User: Which surface of the target, a DUF4326 domain-containing protein from Pseudomonadota, does this minibinder cover?

Target: MIQPGDVRVVSKRKGGTAPEPGEVVIDIDRTNPVLGNRHVLRDHRDAAGRQAVIEAFERDLEADLAAGGPMHAEIVRLATRVLAGERLALRCWCAPDRCHGDPIRDAIRSEAGLAPACDLSPARQAALF

Starting binder: QRERRRARNRQLRRLYESYLAVYREFKSPKQRDAFERIKRRMSQGASVEEIREEFRELIREIVEEYREERRRRRQ

Predicted structure:
Amino acid sequence: MIQPGDVRVVSKRKGGTAPEPGEVVIDIDRTNPVLGNRHVLRDHRDAAGRQAVIEAFERDLEADLAAGGPMHAEIVRLATRVLAGERLALRCWCAPDRCHGDPIRDAIRSEAGLAPACDLSPARQAALF
Amino acid sequence: QRERRRARNRQLRRLYESYLAVYREFKSPKQRDAFERIKRRMSQGASVEEIREEFRELIREIVEEYREERRRRRQ
Repeated sequence: MIQPGDVRVVSKRKGGTAPEPGEVVIDIDRTNPVLGNRHVLRDHRDAAGRQAVIEAFERDLEADLAAGGPMHAEIVRLATRVLAGERLALRCWCAPDRCHGDPIRDAIRSEAGLAPACDLSPARQAALF
Repeated sequence: QRERRRARNRQLRRLYESYLAVYREFKSPKQRDAFERIKRRMSQGASVEEIREEFRELIREIVEEYREERRRRRQ
């Protein structure tokens, strides 16, 4: 039996987490017309601004998933590849900082029937630090 | 309540069409039968959550058939 694949977020930045050999790279920055985050972060050091653009993307994603829109269709395609055994590396500029890749990864995992990436709520997890 | 049911029905139709668009190129008779079964479940009042799970099961079945075909080609 072929083991299922996986999906994780990696970075385009030098020194960030790089994709491994055997992973299929899926760029999710602005070059991706479906999964790119169109909400602009003016200052990447602005943690509150980063959280706000991610939450805006999450709202767009949630609405698209509920409506069966273009993001939903792409996520279903990617989840199917994961189930077929592919290991996907969602690549963006923000990682390891929190980014819109996190909710995309979670949506792909949910569609593929994999366990959630994090068992704690964001608020609870933040309180531990 | 009537508005909530109509909204659910619109949501389900759009989800169904989205999945159909992804898998239509496979054109397997088994997939067509599964899509018709899911369509019947939708008309019988299944919840959005139940229908999403039906599609996840369909995806698992498609992937398993694909994996089996690949194993045979390698022999």

Model: Its first and third helices cover a mostly helical patch and adjoining loops. All structures and outcomes here are predictions, untested by experiment. Each variant is compared with the reference, the best design so far.

User: Binder Q11 hydrogen-bonds to target A66's backbone, I59 touches target L83, and Y66 has no steady partner. Good or bad for predicted binding: Q11→A, I59→R and Y66→G?

Model: Bad. The binder's placement becomes uncertain. A charge beside leucine or a helix-loosening glycine could be responsible, but neither is isolated.

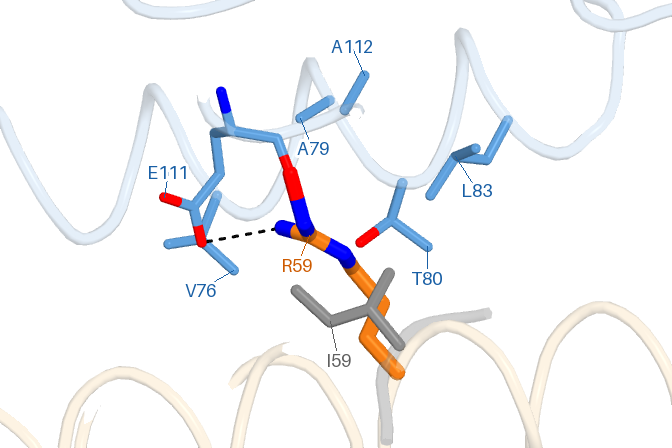
I59→R near target L83 and E111, with the old side chain gray, the new orange and target residues blue. Throughout, dashed lines are the polar contacts of just the one model drawn; the text follows the consensus of the predictions, so the two can differ.

User: Binder S18 hydrogen-bonds to target H72 and the G68 backbone. Is S18→A expected to enhance or reduce affinity?

Model: It is expected to reduce it. No reliable bound arrangement emerges, suggesting that serine's hydroxyl helps seat this helix.

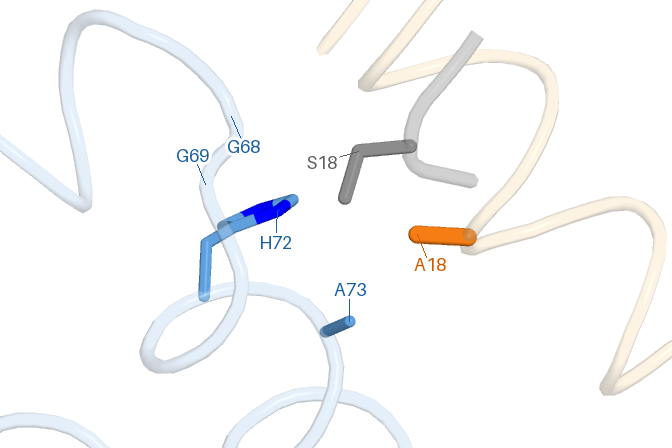
S18→A beside target G68 and H72.

User: Binder E54 and E57, on helix 3, lack steady target contacts. Weaker or stronger with E54→Y and E57→Y?

Model: Stronger, by prediction, and both carry forward. Neither tyrosine engages the target, though binder I59 gains target A79 and binder R14 loses its packing against target A67. These contacts do not clearly explain the gain.

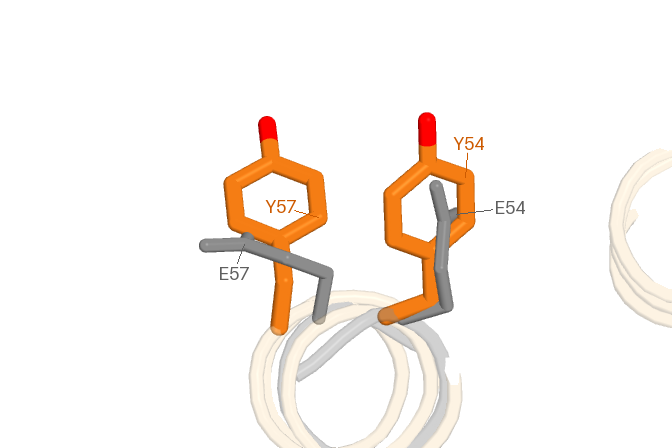
E54→Y and E57→Y, with no target residue close enough to draw.

User: Binder V22 touches target A73, V76 and R77; I59 meets target A79, T80 and L83; R67 reaches target I2, L83 and A84. True or false: V22→W, I59→L and R67→Y would boost affinity.

Model: False; predicted affinity falls sharply, leaving the docking unresolved. Tryptophan may crowd the target helix, though any of these replacements could contribute.

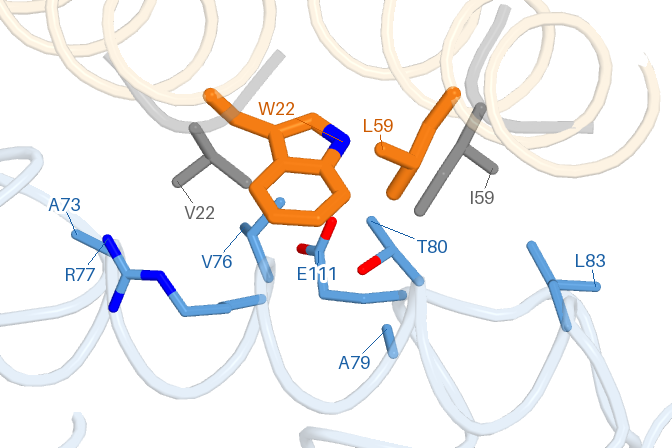
I59→L and V22→W overlaid on the earlier pose, near target V76, T80 and L83.

User: Binder R56 forms a salt bridge with target E111. How would you characterise R56→I?

Model: Very unfavourable: modelled binding suffers greatly, with no dependable placement. The likely reason is that short, uncharged isoleucine cannot pair with glutamate.

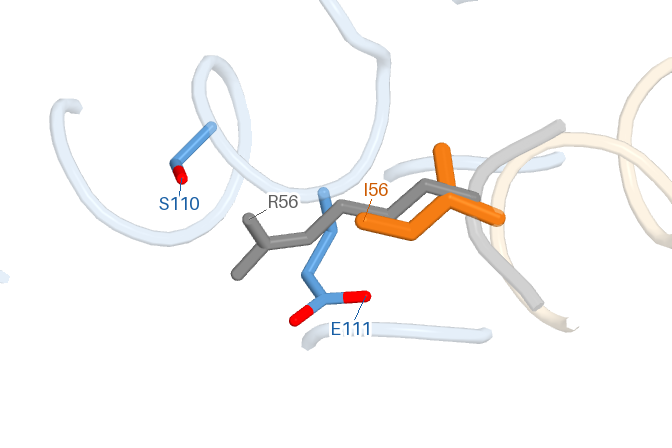
R56→I overlaid on the earlier pose, near target S110 and E111.

User: Binder R14 grazes target A67 and G68, while I59 and V63 share target T80 and L83. Are R14→Y, I59→W and V63→W enhancing, neutral or detrimental?

Model: Strongly detrimental to computed affinity. The new contacts are uncertain, but the bulky rings together may hold the helices apart.

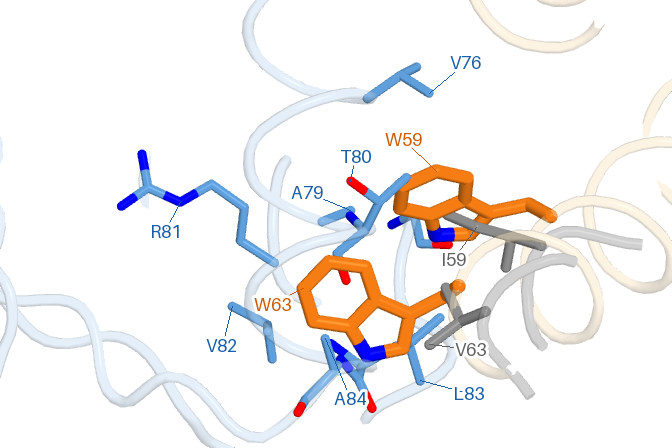
I59→W and V63→W overlaid on the earlier pose, near target T80, L83 and A84.

User: Binder Y23 touches target V76, R60 touches target L83, and R67 hydrogen-bonds to that leucine's backbone. Good or bad: Y23→I, R60→L and R67→M?

Model: Very bad for predicted binding, and no clear fit remains. Losing an aromatic ring and two charges together obscures the cause.

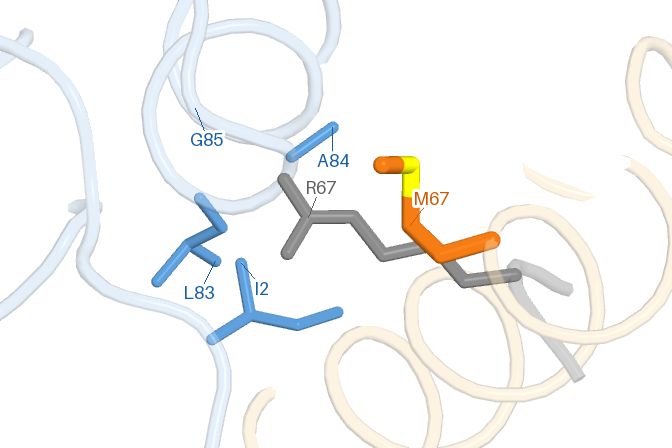
R67→M beside target I2, L83 and A84.

User: Binder S18 contacts target G68 and H72, and I59 rests against target A79, T80 and L83. Should S18→A with I59→R enhance or reduce affinity?

Model: A large reduction is expected, without a settled position. Alanine already hurts alone, and arginine plausibly adds a poor match to a largely nonpolar patch.

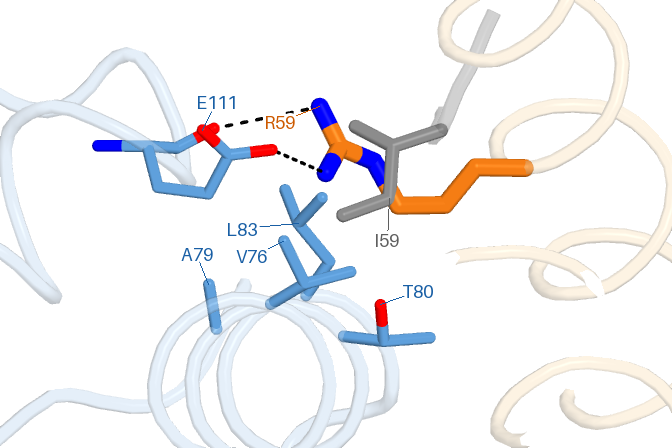
I59→R beside target A79, T80 and L83.

User: Binder R14 skims target A67 and G68. Binder Y19 lies against target H72 and V76 and hydrogen-bonds to E111. Weaker or stronger with R14→M and Y19→F?

Model: Much weaker in the prediction, with the interface undefined. Phenylalanine lacks the hydroxyl that bonds to E111, a plausible cause, although methionine may also matter.

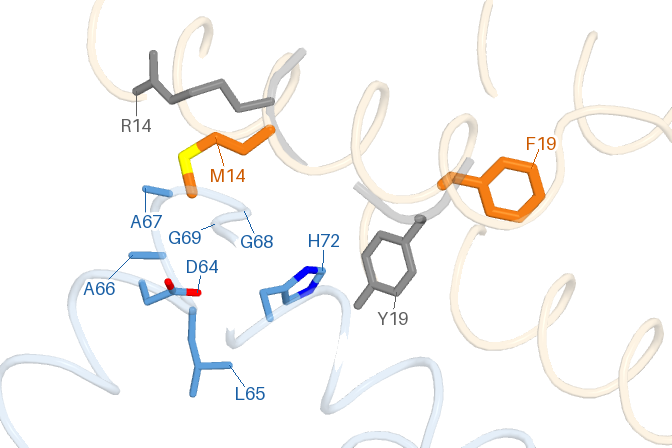
Y19→F and R14→M overlaid on the earlier pose, with target A67, G68 and H72.

User: Binder F26 touches target T80, and R60 touches target L83. True or false: F26→N and R60→A would boost affinity.

Model: False; computed affinity drops steeply, and the binder cannot be placed reliably. Both side chains shrink, probably giving up useful packing.

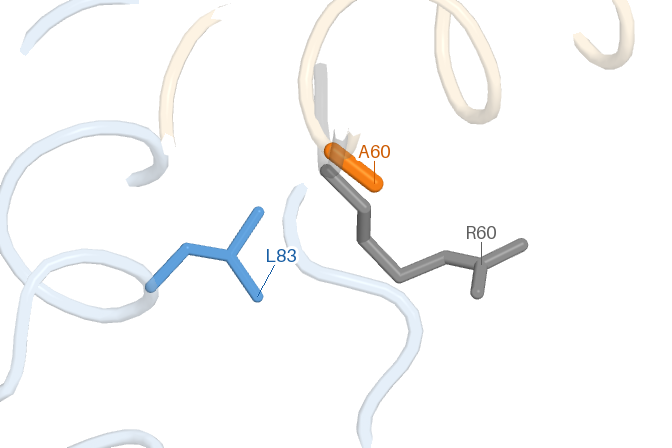
R60→A overlaid on the earlier pose, beside target L83.

User: Binder R67 touches target I2 and A84 and hydrogen-bonds to the L83 backbone. How would you characterise R67→L?

Model: Favourable: predicted binding improves, making this the reference. Leucine keeps only the A84 contact, while binder V63 and E64 gain target I2. A compact nonpolar side chain may let its neighbours settle closer. Tyrosine and methionine appear here only alongside other replacements, so they cannot be compared directly.

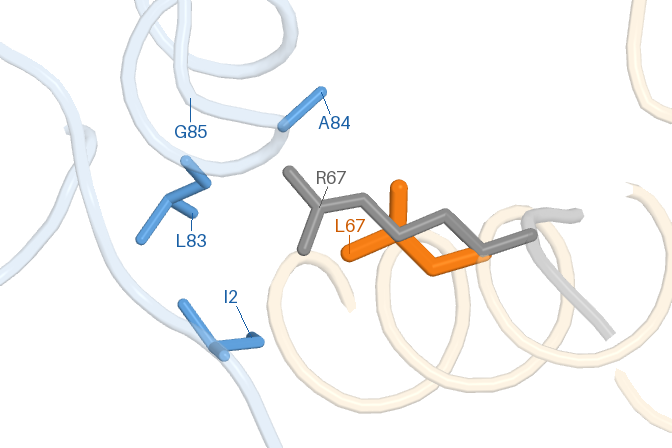
R67→L beside target I2, L83 and A84.

User: Binder E61, on helix 3, has no steady target partner. Is E61→M enhancing, neutral or detrimental?

Model: Enhancing, as modelled, and it is kept. Methionine has no steady partner either. Binder Y23 gains a hydrogen bond to target T80, I59 trades target A79 and T80 for E111, and binder L67 loses target A84. The benefit seems indirect, and its cause is unclear.

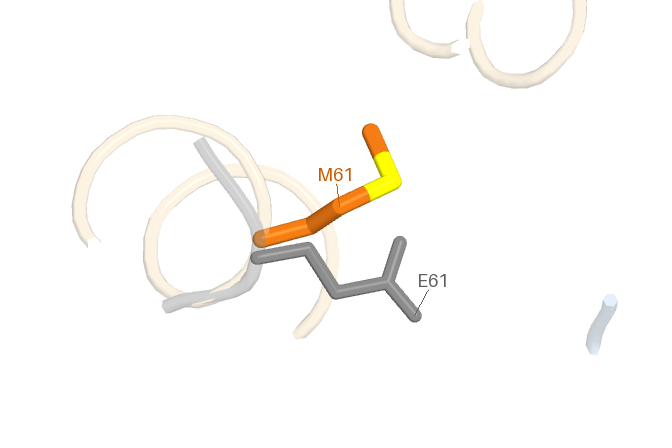
E61→M with the old binder overlaid on the new pose and no target residue close enough to draw.

User: Binder Q11 bonds to target A66's backbone, R14 brushes target A67 and G68, and E53 forms a salt bridge with target R124. Good or bad: Q11→L, R14→N and E53→R?

Model: Good for predicted binding, so all join the reference. L11 touches target A67, N14 hydrogen-bonds to that residue's backbone and meets G68, and R53 has no steady partner. Binder V22 and F26 gain target T80, L15 leaves target H72, and S18 shifts from target G68 and H72 to A73. Helix 1 may sit better overall, but no single replacement earns the credit.

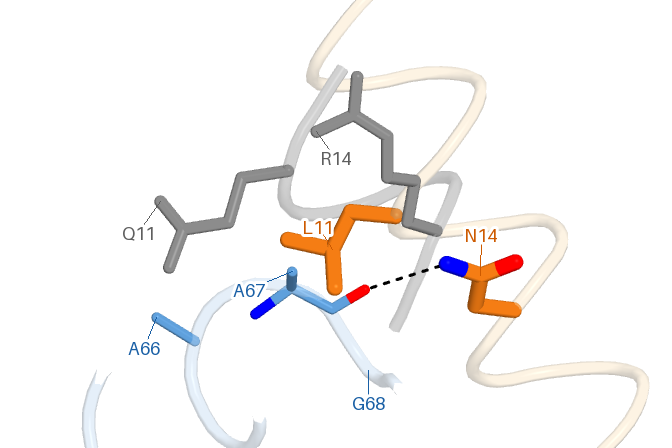
Q11→L and R14→N beside target A66, A67 and G68.

User: Binder L11 and N14 now contact target A67, and S18 touches target A73. Should L11→R, N14→R and S18→A enhance or reduce affinity?

Model: They are expected to reduce it greatly, leaving no trustworthy arrangement. Long arginines may disturb the fit around A67, and alanine at 18 is already suspect.

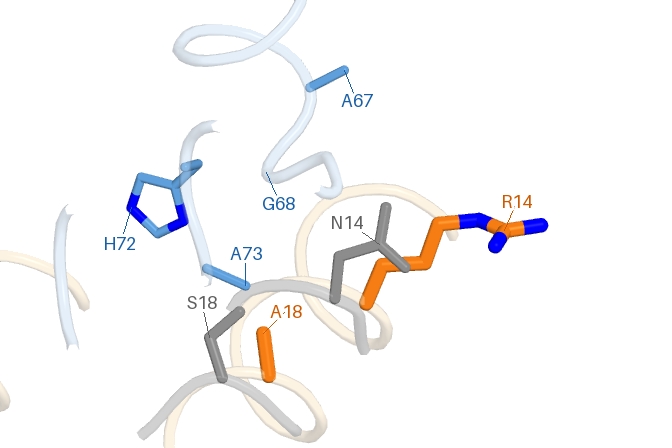
N14→R and S18→A overlaid on the earlier pose, near target A67, G68, H72 and A73.

User: Binder N14 bonds to target A67's backbone and touches G68. Weaker or stronger with N14→T?

Model: Far weaker, by prediction, and the docking becomes uncertain. Threonine is polar too, but shorter and branched near the backbone, so it may miss the hydrogen bond or suit the helix poorly.

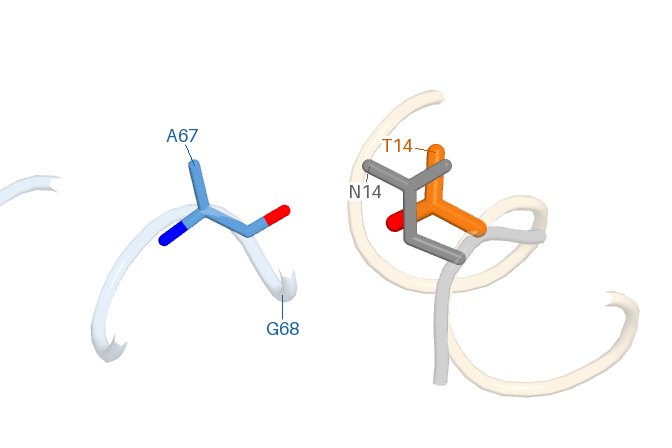
N14→T overlaid on the earlier pose, beside target A67 and G68.

User: Binder R56 pairs with target E111, while R60 touches target I2 and L83 and bonds to the A112 backbone. True or false: R56→N and R60→F would boost affinity.

Model: False; modelled affinity falls a long way, with no convincing placement. Losing the salt bridge probably hurts, as with R56→I, and phenylalanine's ring cannot replace the hydrogen bond.

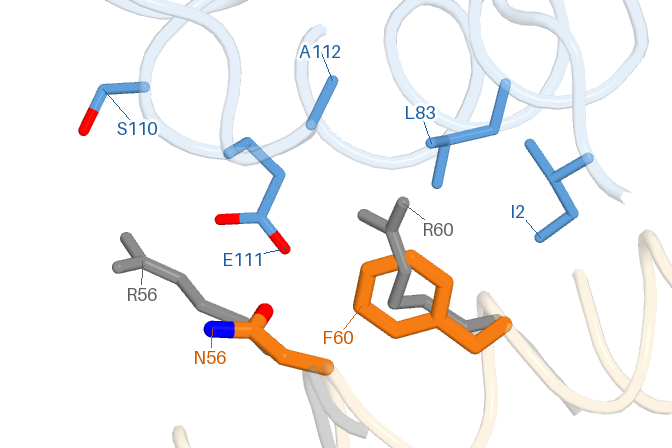
R60→F and R56→N overlaid on the earlier pose, near target I2, L83, E111 and A112.

User: Which design is best overall?

Model: The one carrying Q11→L, R14→N, E53→R, E54→Y, E57→Y, E61→M and R67→L. It is predicted to bind far better than the start, with a confidently modelled interface.

Final binder: QRERRRARNRLLRNLYESYLAVYREFKSPKQRDAFERIKRRMSQGASVEEIRRYFRYLIRMIVEEYLEERRRRRQ

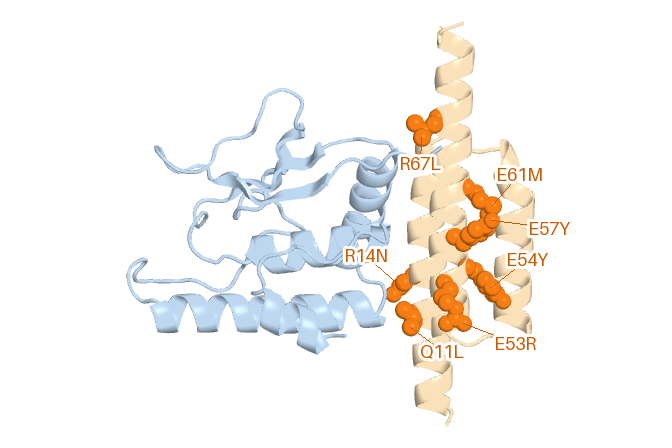
The final complex, with the target pale blue, the binder pale orange and changed side chains as orange spheres.

User: What does this target want from a binder?

Model: The predictions favour a nonpolar centre, with binder V22, F26, I59 and V63 covering target V76, T80, L83 and A84, flanked by binder leucines at 11 and 67. Around it, they favour binder N14 for the target's A67 backbone, serine at 18, Y19 and R56 for target E111, and R60 for the target's A112 backbone. Binder R52, never varied, bonds to the target's L65 and A66 backbones. Replacing helix 3's noncontacting glutamates also appears helpful.

They argue against losing R56 or S18, or putting threonine at 14. Less certainly, since the evidence comes from combined replacements, they disfavour tryptophan or a new charge in the nonpolar centre.